# Nanobody design against a SnoaL-like domain-containing protein

Target, a SnoaL-like domain-containing protein: MSNNLDIIRSLYKAFAIGDIPAVLAVFSPDMHWTEAEGGPYGGVFIGPDAVLENVFMKLCGEWNGFAAVPREFVADGSTVVALGEYSGSYKATGKSFKAPFAHVWKFEDGKVVSFHQYTDTVVHQRPLQA

Starting nanobody, numbered sequentially along the chain: QVQLQESGGGLVQPGGSLRLSCAASGSLSRFYVVGWYRQAPGKQRELVAAIIGSDSTKYADSVKGRFTISRDNAKNTVYLQMNSLKPEDTAVYYCTAVDFRLFQYYWGQGTQVTVSS

The predicted pose of the binder on its target:
Amino acid sequence: MSNNLDIIRSLYKAFAIGDIPAVLAVFSPDMHWTEAEGGPYGGVFIGPDAVLENVFMKLCGEWNGFAAVPREFVADGSTVVALGEYSGSYKATGKSFKAPFAHVWKFEDGKVVSFHQYTDTVVHQRPLQA
Amino acid sequence: QVQLQESGGGLVQPGGSLRLSCAASGSLSRFYVVGWYRQAPGKQRELVAAIIGSDSTKYADSVKGRFTISRDNAKNTVYLQMNSLKPEDTAVYYCTAVDFRLFQYYWGQGTQVTVSS
Repeated sequence: MSNNLDIIRSLYKAFAIGDIPAVLAVFSPDMHWTEAEGGPYGGVFIGPDAVLENVFMKLCGEWNGFAAVPREFVADGSTVVALGEYSGSYKATGKSFKAPFAHVWKFEDGKVVSFHQYTDTVVHQRPLQA
Repeated sequence: QVQLQESGGGLVQPGGSLRLSCAASGSLSRFYVVGWYRQAPGKQRELVAAIIGSDSTKYADSVKGRFTISRDNAKNTVYLQMNSLKPEDTAVYYCTAVDFRLFQYYWGQGTQVTVSS
């Protein structure tokens, strides 16, 4: 129980410093990653390679200073919810945003089997507009 | 700052082969993803092949079995061996390296590959 929370705390620290191998290492091979449908990367991506290609590489390529900073965690059983704030600026337009997020992480045997993003998709999409 | 320089592009007949090289001004081993993208006229830039981590490779479906990516860390060079070339492979090919610690893509200037009789 507390192990899952410790894993998620460490995951956000790894993401913050760009240690993407450490982030991917906690994913089950067939985990489901859901980006909010109305957001810039909306969809369901299966497994660490799909998450890398369709989420992490796109964030790195399209945004300056992208951050996902958790401020609070709620853990119960195999579920960890991280509450926090996104920020960044979109490279193509130079426009910035800040949006609240809730990330729902689900575990089996110490590995992440699902992730679901809940956020203000209008606010996240706004910098993409010229 | 890392600079990437592509070479080996050119004109080739259908069914032919080319080997692209990408020389880096610094160590390639620090980049989690190194690879090749291409952009044909009027199309979006697309991933062709990548080396992920130390030795994992990924290929676009359209090039699987025909293209091979490799690297020589001692020479700080990434290669793309392109066999059985088709007119649809005509594009500008870009070398790229991704540094997730700095949240930065590095791109080469591109090299033209034209497959035509």

All structures and binding changes here are computed predictions, not laboratory measurements.

## CDR1 and CDR3 beside the target's I17 to L24

The predicted change in binding for the binder mutation Y32→P is a decrease. In CDR1, Y32 lies against the target's I20, P21, L24 and L52, and proline reaches only L52. New contacts appear elsewhere, including a backbone hydrogen bond from binder S54 to target D49, while binder Y105 loses its hydrogen bond to the backbone of target M57. Proline is probably too small to cover this hydrophobic patch, and the starting design is kept.

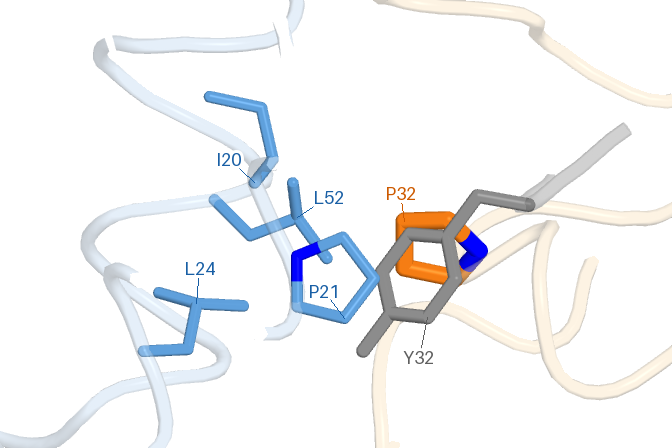
Y32→P beside target I20, P21, L24 and L52, with the old side chain gray, the new one orange and target residues blue. The close-ups each come from a single predicted structure, whose polar contacts are dashed; the text counts only contacts that most of the models share.

R101→H is probably indistinguishable from the starting design in predicted binding. In CDR3, R101 only grazes the target's I17 and G18. Histidine makes a hydrogen bond to the I17 backbone, but this brings no evident benefit and the mutation is not kept.

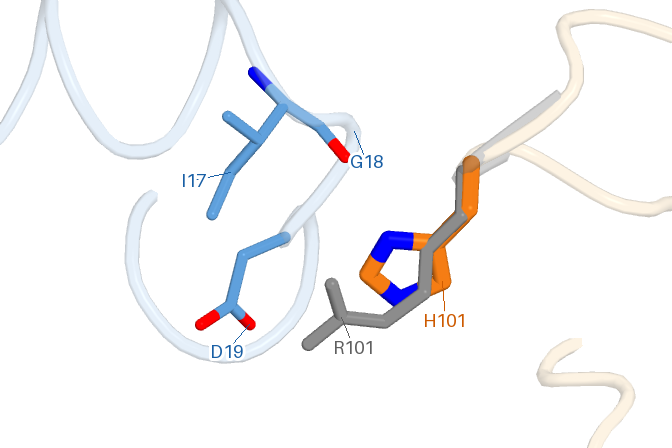
R101→H beside target I17, G18 and D19.

The candidate Y32→E is predicted to be a much looser binder than the starting design. No reliable bound arrangement emerges, so there are no new contacts to compare. A likely cause is the cost of placing a carboxylate against the nonpolar target side chains that tyrosine covers.

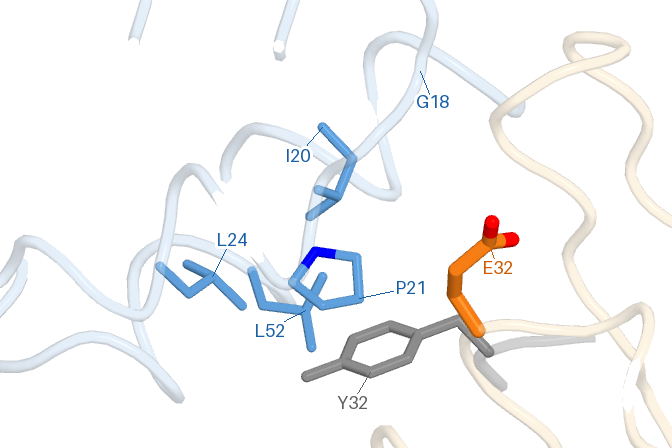
Y32→E with target G18, I20, P21, L24 and L52.

With R101→Y, the binder is expected to hold the target about as firmly as before. Tyrosine rests against the target's I17, which arginine only brushes. Together with the histidine result, this suggests that position 101 contributes little in the starting design, which remains the best design so far.

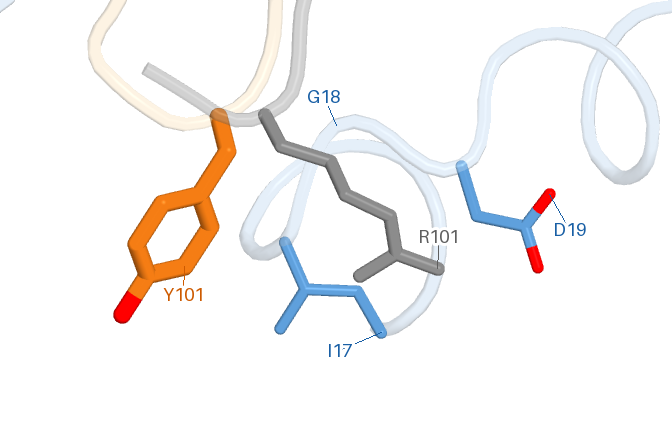
R101→Y beside target I17, G18 and D19.

## CDR2 and the target's E53

The outcome of K58→Y + V98→K is a large loss in predicted engagement, and the pair is dropped. In CDR2, K58 forms a salt bridge with the target's E53, while V98 in CDR3 just grazes target C60. The candidate cannot be placed on the target with confidence. Removing the charge pair or adding a charge near C60 could each be responsible.

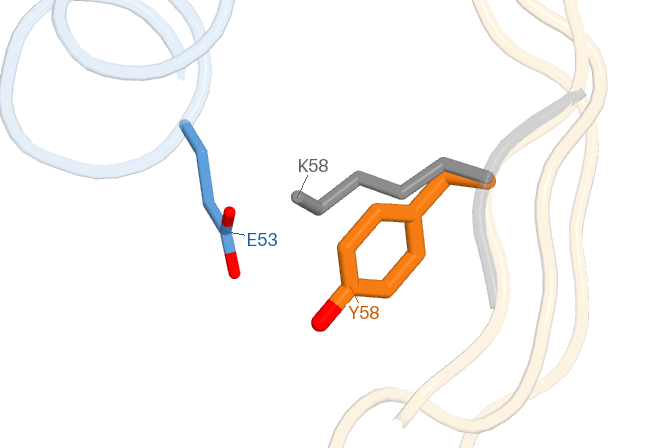
K58→Y near target E53, with the variant laid onto the earlier design's pose.

For K58→R, the computed change in binding is an increase. Arginine keeps the salt bridge with the target's E53 and also lies against D49, while binder Y105 gains packing with target M57. The longer side chain and broad guanidinium group plausibly suit this acidic edge better than lysine does. This candidate becomes the best design so far.

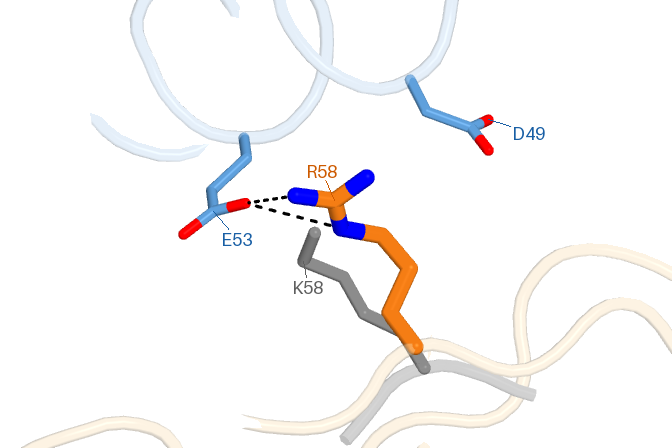
K58→R beside target D49 and E53.

## CDR3 around the target's C60

F103→I is probably far looser than the best design so far, according to the prediction. The binder's F103 sits against the target's L59, C60, W63 and F66, and with isoleucine no dependable pose is found. Isoleucine is hydrophobic too, so the loss suggests that this site needs the reach or flat face of a ring.

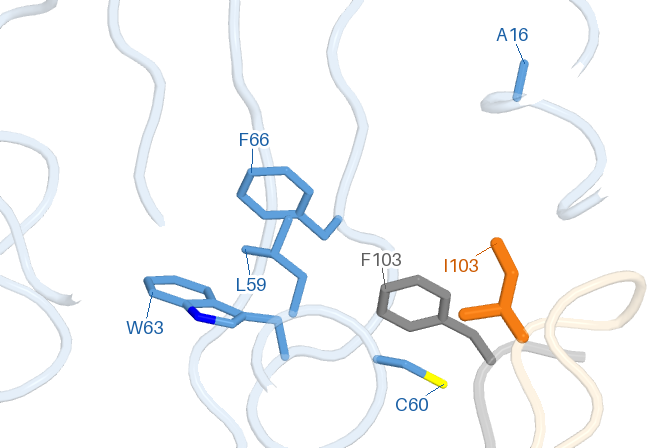
F103→I with target A16, L59, C60, W63 and F66.

The candidate F103→L is modelled as a looser binder than the best design so far. Leucine makes only glancing contact with the target's C60 and K91, giving up the packing against L59, W63 and F66. Like isoleucine, it seems unable to fill the space the ring occupies, and F103 stays.

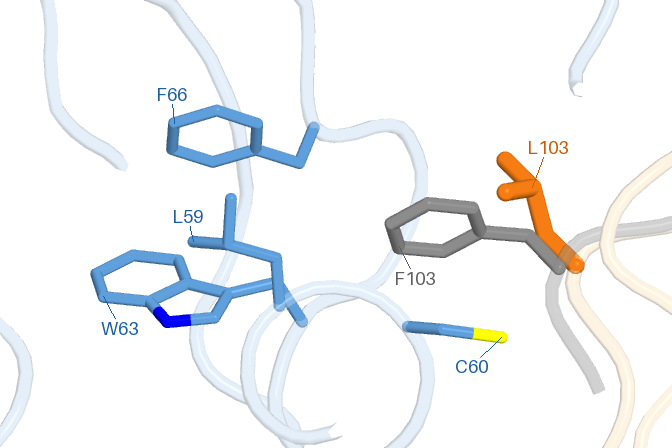
F103→L beside target L59, C60, W63 and F66.

With F100→K + F103→S, the binder is predicted to hold the target much less firmly. Its F100 lies at the center of the interface, against the target's G18, I20, L52, F56, M57 and C60. The candidate puts a charge there and shrinks F103 to a small polar group, and it yields no credible complex. Either mutation could disrupt the hydrophobic core, and neither is kept.

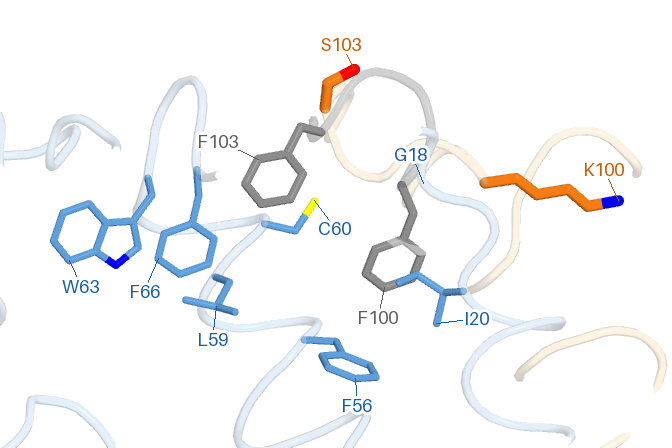
F100→K + F103→S near target G18, I20, F56, L59, C60, W63 and F66, with the variant laid onto the earlier design's pose.

## CDR1 and CDR3 across the hydrophobic patch

The outcome of Y32→F + Y105→M is a large improvement in predicted engagement. F32 covers the target's I20, P21, L24 and L52 as tyrosine does. In CDR3, M105 still meets target C60 and G61 but gives up tyrosine's packing and backbone hydrogen bond with M57. Binder V33 now reaches target L52, and the framework's Y37 reaches M57. Less polar side chains may settle better on this surface, though the gain cannot be assigned to either mutation alone. Both carry forward in the new best design so far.

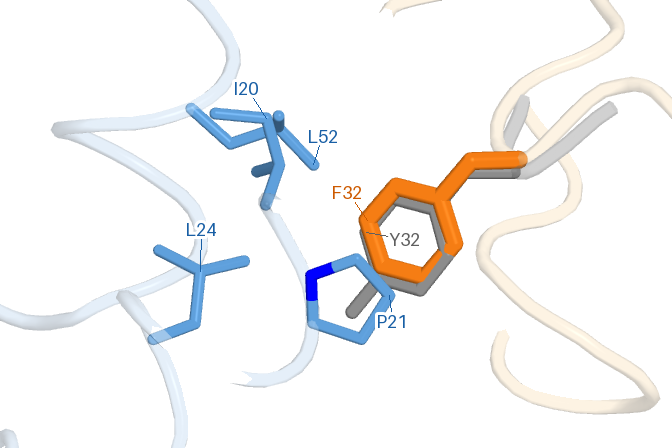
Y32→F beside target I20, P21, L24 and L52.

The modelled change in binding for F32→I + R101→Y is a large decrease. Of the patch that F32 covers, isoleucine retains only the target's P21. In the best design so far, R101 now forms a salt bridge with target D19, which tyrosine trades for contact with I17. The earlier neutral result for R101→Y comes from a design without that bridge, so both mutations may contribute here. Neither is kept.

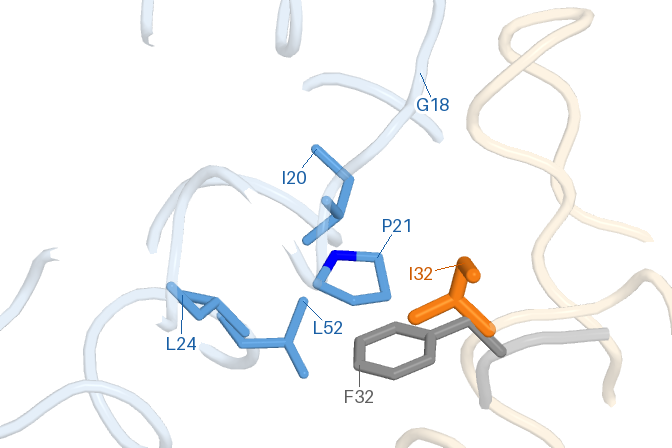
F32→I with target G18, I20, P21, L24 and L52.

F32→N + F103→W is probably much looser than the best design so far in modelled binding. The small, polar N32 touches only the target's P21. W103 keeps target L59, C60 and F66 and exchanges W63 for F15, while the bridge from binder R101 to target D19 disappears. Uncovering the patch under position 32 is a plausible cause, leaving tryptophan's own effect unknown. The pair is dropped.

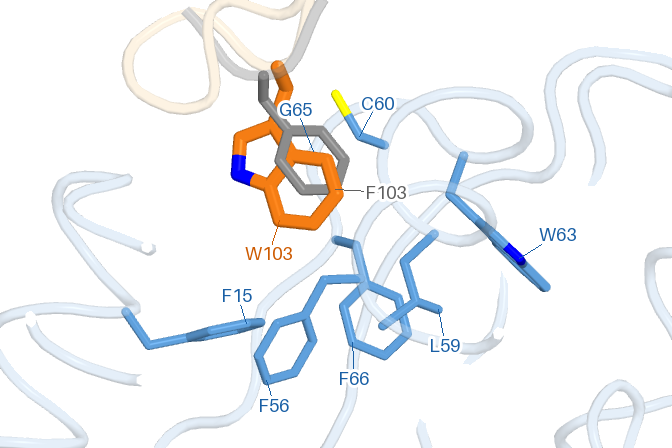
F103→W with target F15, F56, L59, C60, W63, G65 and F66.

The candidate F103→L, this time in the design carrying F32 and M105, is predicted to be a far looser binder. Leucine only skims the target's C60, G65, F66 and K91. Binder V33 also loses target L52, and R101 loses its bridge to D19. These wider effects suggest that the F103 ring helps seat the whole binder, and it stays.

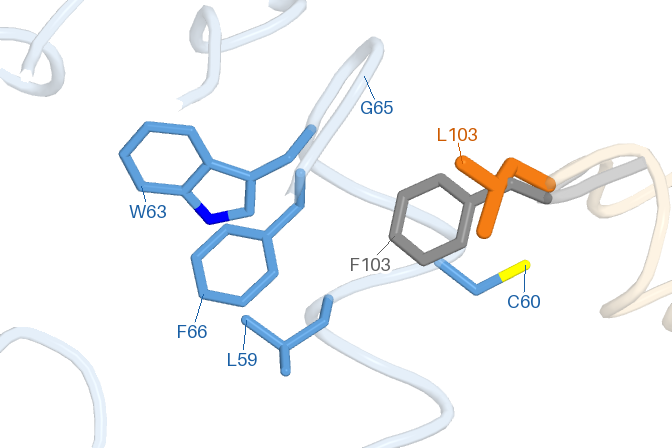
F103→L beside target L59, C60, W63, G65 and F66.

With F100→L + R101→V, the binder is expected to hold the target far less firmly, and no trustworthy pose is obtained. Leucine offers less surface than F100 for the hydrophobic center, and valine cannot pair with the target's D19. Their shares of the loss cannot be separated, and neither carries forward.

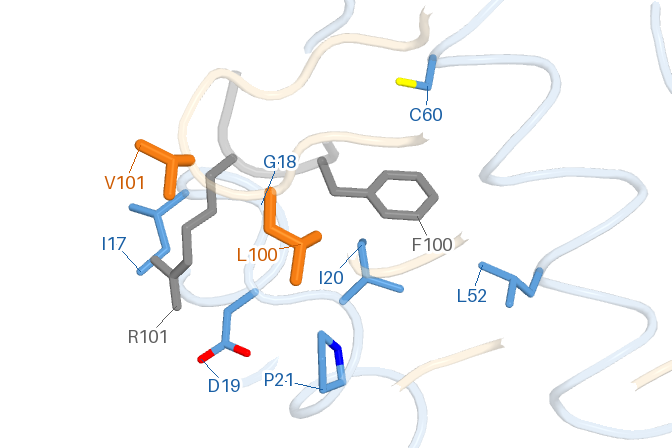
F100→L + R101→V near target I17, G18, D19, I20, P21, L52 and C60, with the variant laid onto the earlier design's pose.

## The interface rim and CDR3

The outcome of R58→Y + R101→N is a large loss in computed engagement. Y58 touches and hydrogen-bonds to the target's E53, but the salt bridge and the D49 contact are gone. N101 merely brushes target I17, G18 and D19, and binder V33 loses target L52. Neutral polar groups appear to be poor substitutes for the arginines taken together, so both arginines stay.

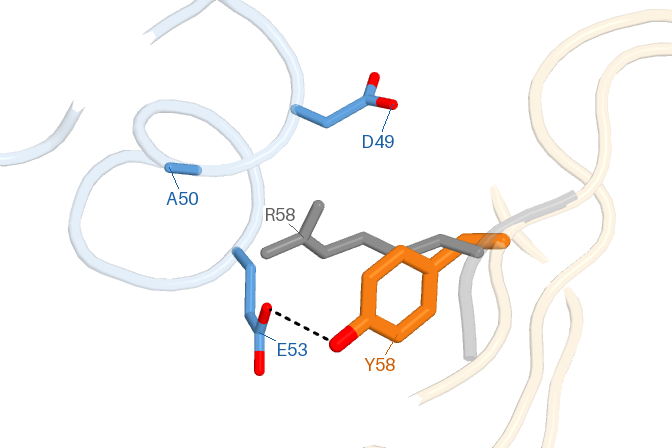
R58→Y beside target D49, A50 and E53.

For Q104→E, the predicted change in binding is an increase. At this CDR3 position, glutamine and glutamate alike only graze the target's C60. The mutation adds a negative charge with little change in shape, but the contacts do not explain the gain. This candidate becomes the best design so far.

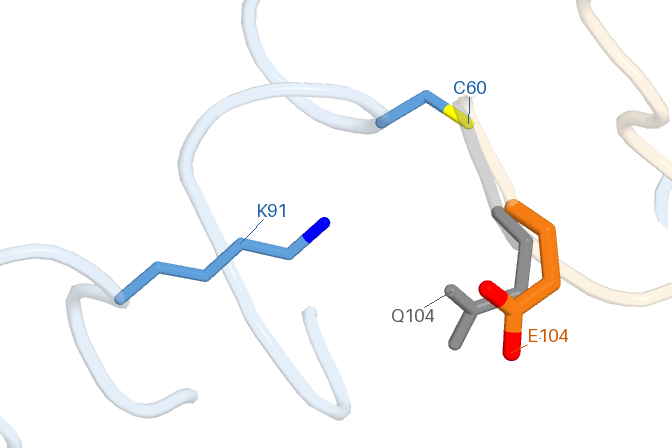
Q104→E with target C60 and K91.

F100→I + R101→W is probably far looser than the best design so far in predicted binding. It has no reliable placement on the target and is dropped. As with leucine and valine at these positions, the central ring and the charge facing target D19 are removed together, so either loss could be the cause.

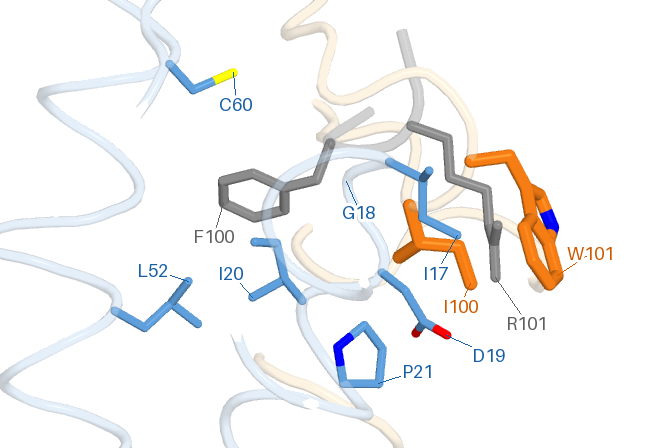
F100→I + R101→W near target I17, G18, D19, I20, P21, L52 and C60, with the variant laid onto the earlier design's pose.

## The interface as a whole

The best design overall carries Y32→F + K58→R + Q104→E + Y105→M. It is predicted to bind far better than the starting nanobody, with a confidently modelled interface.

Its sequence: QVQLQESGGGLVQPGGSLRLSCAASGSLSRFFVVGWYRQAPGKQRELVAAIIGSDSTRYADSVKGRFTISRDNAKNTVYLQMNSLKPEDTAVYYCTAVDFRLFEMYWGQGTQVTVSS

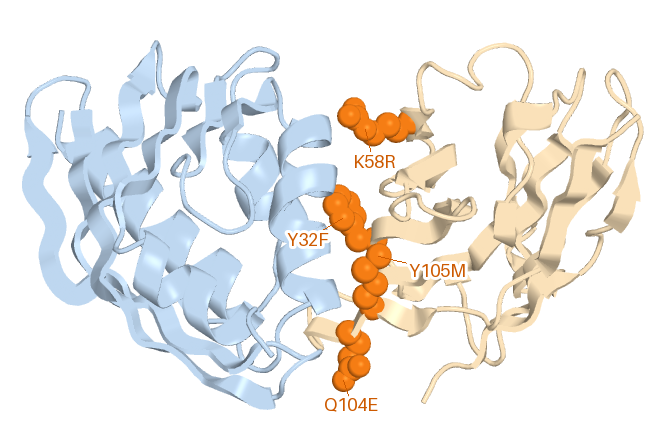
The whole final complex, with the target pale blue, the binder pale orange and the side chains that differ from the start as orange spheres.

The predictions favor aromatic rings at binder positions 32, 100 and 103. F32 covers the target's I20, P21, L24 and L52, F100 fills the center around L52, F56 and M57, and F103 sits against L59, C60 and F66. The evidence is most direct at 32 and 103, since F100 is only ever changed alongside another residue. Around these rings, the binder's V33, Y37, I52 and M105 extend the packing over target L52, M57, C60 and G61.

At the rim, the predictions favor positive charge facing the target's acids, with arginine at binder position 58 against D49 and E53. R101 pairs with target D19 in the final design, although histidine and tyrosine are tolerated there in the starting one. Glutamate at binder position 104 is also favored, for no clear structural reason.

The predictions argue against proline or negative charge at binder position 32, smaller aliphatic side chains at 103, and combinations that remove the F100 ring or the positive charge at 58.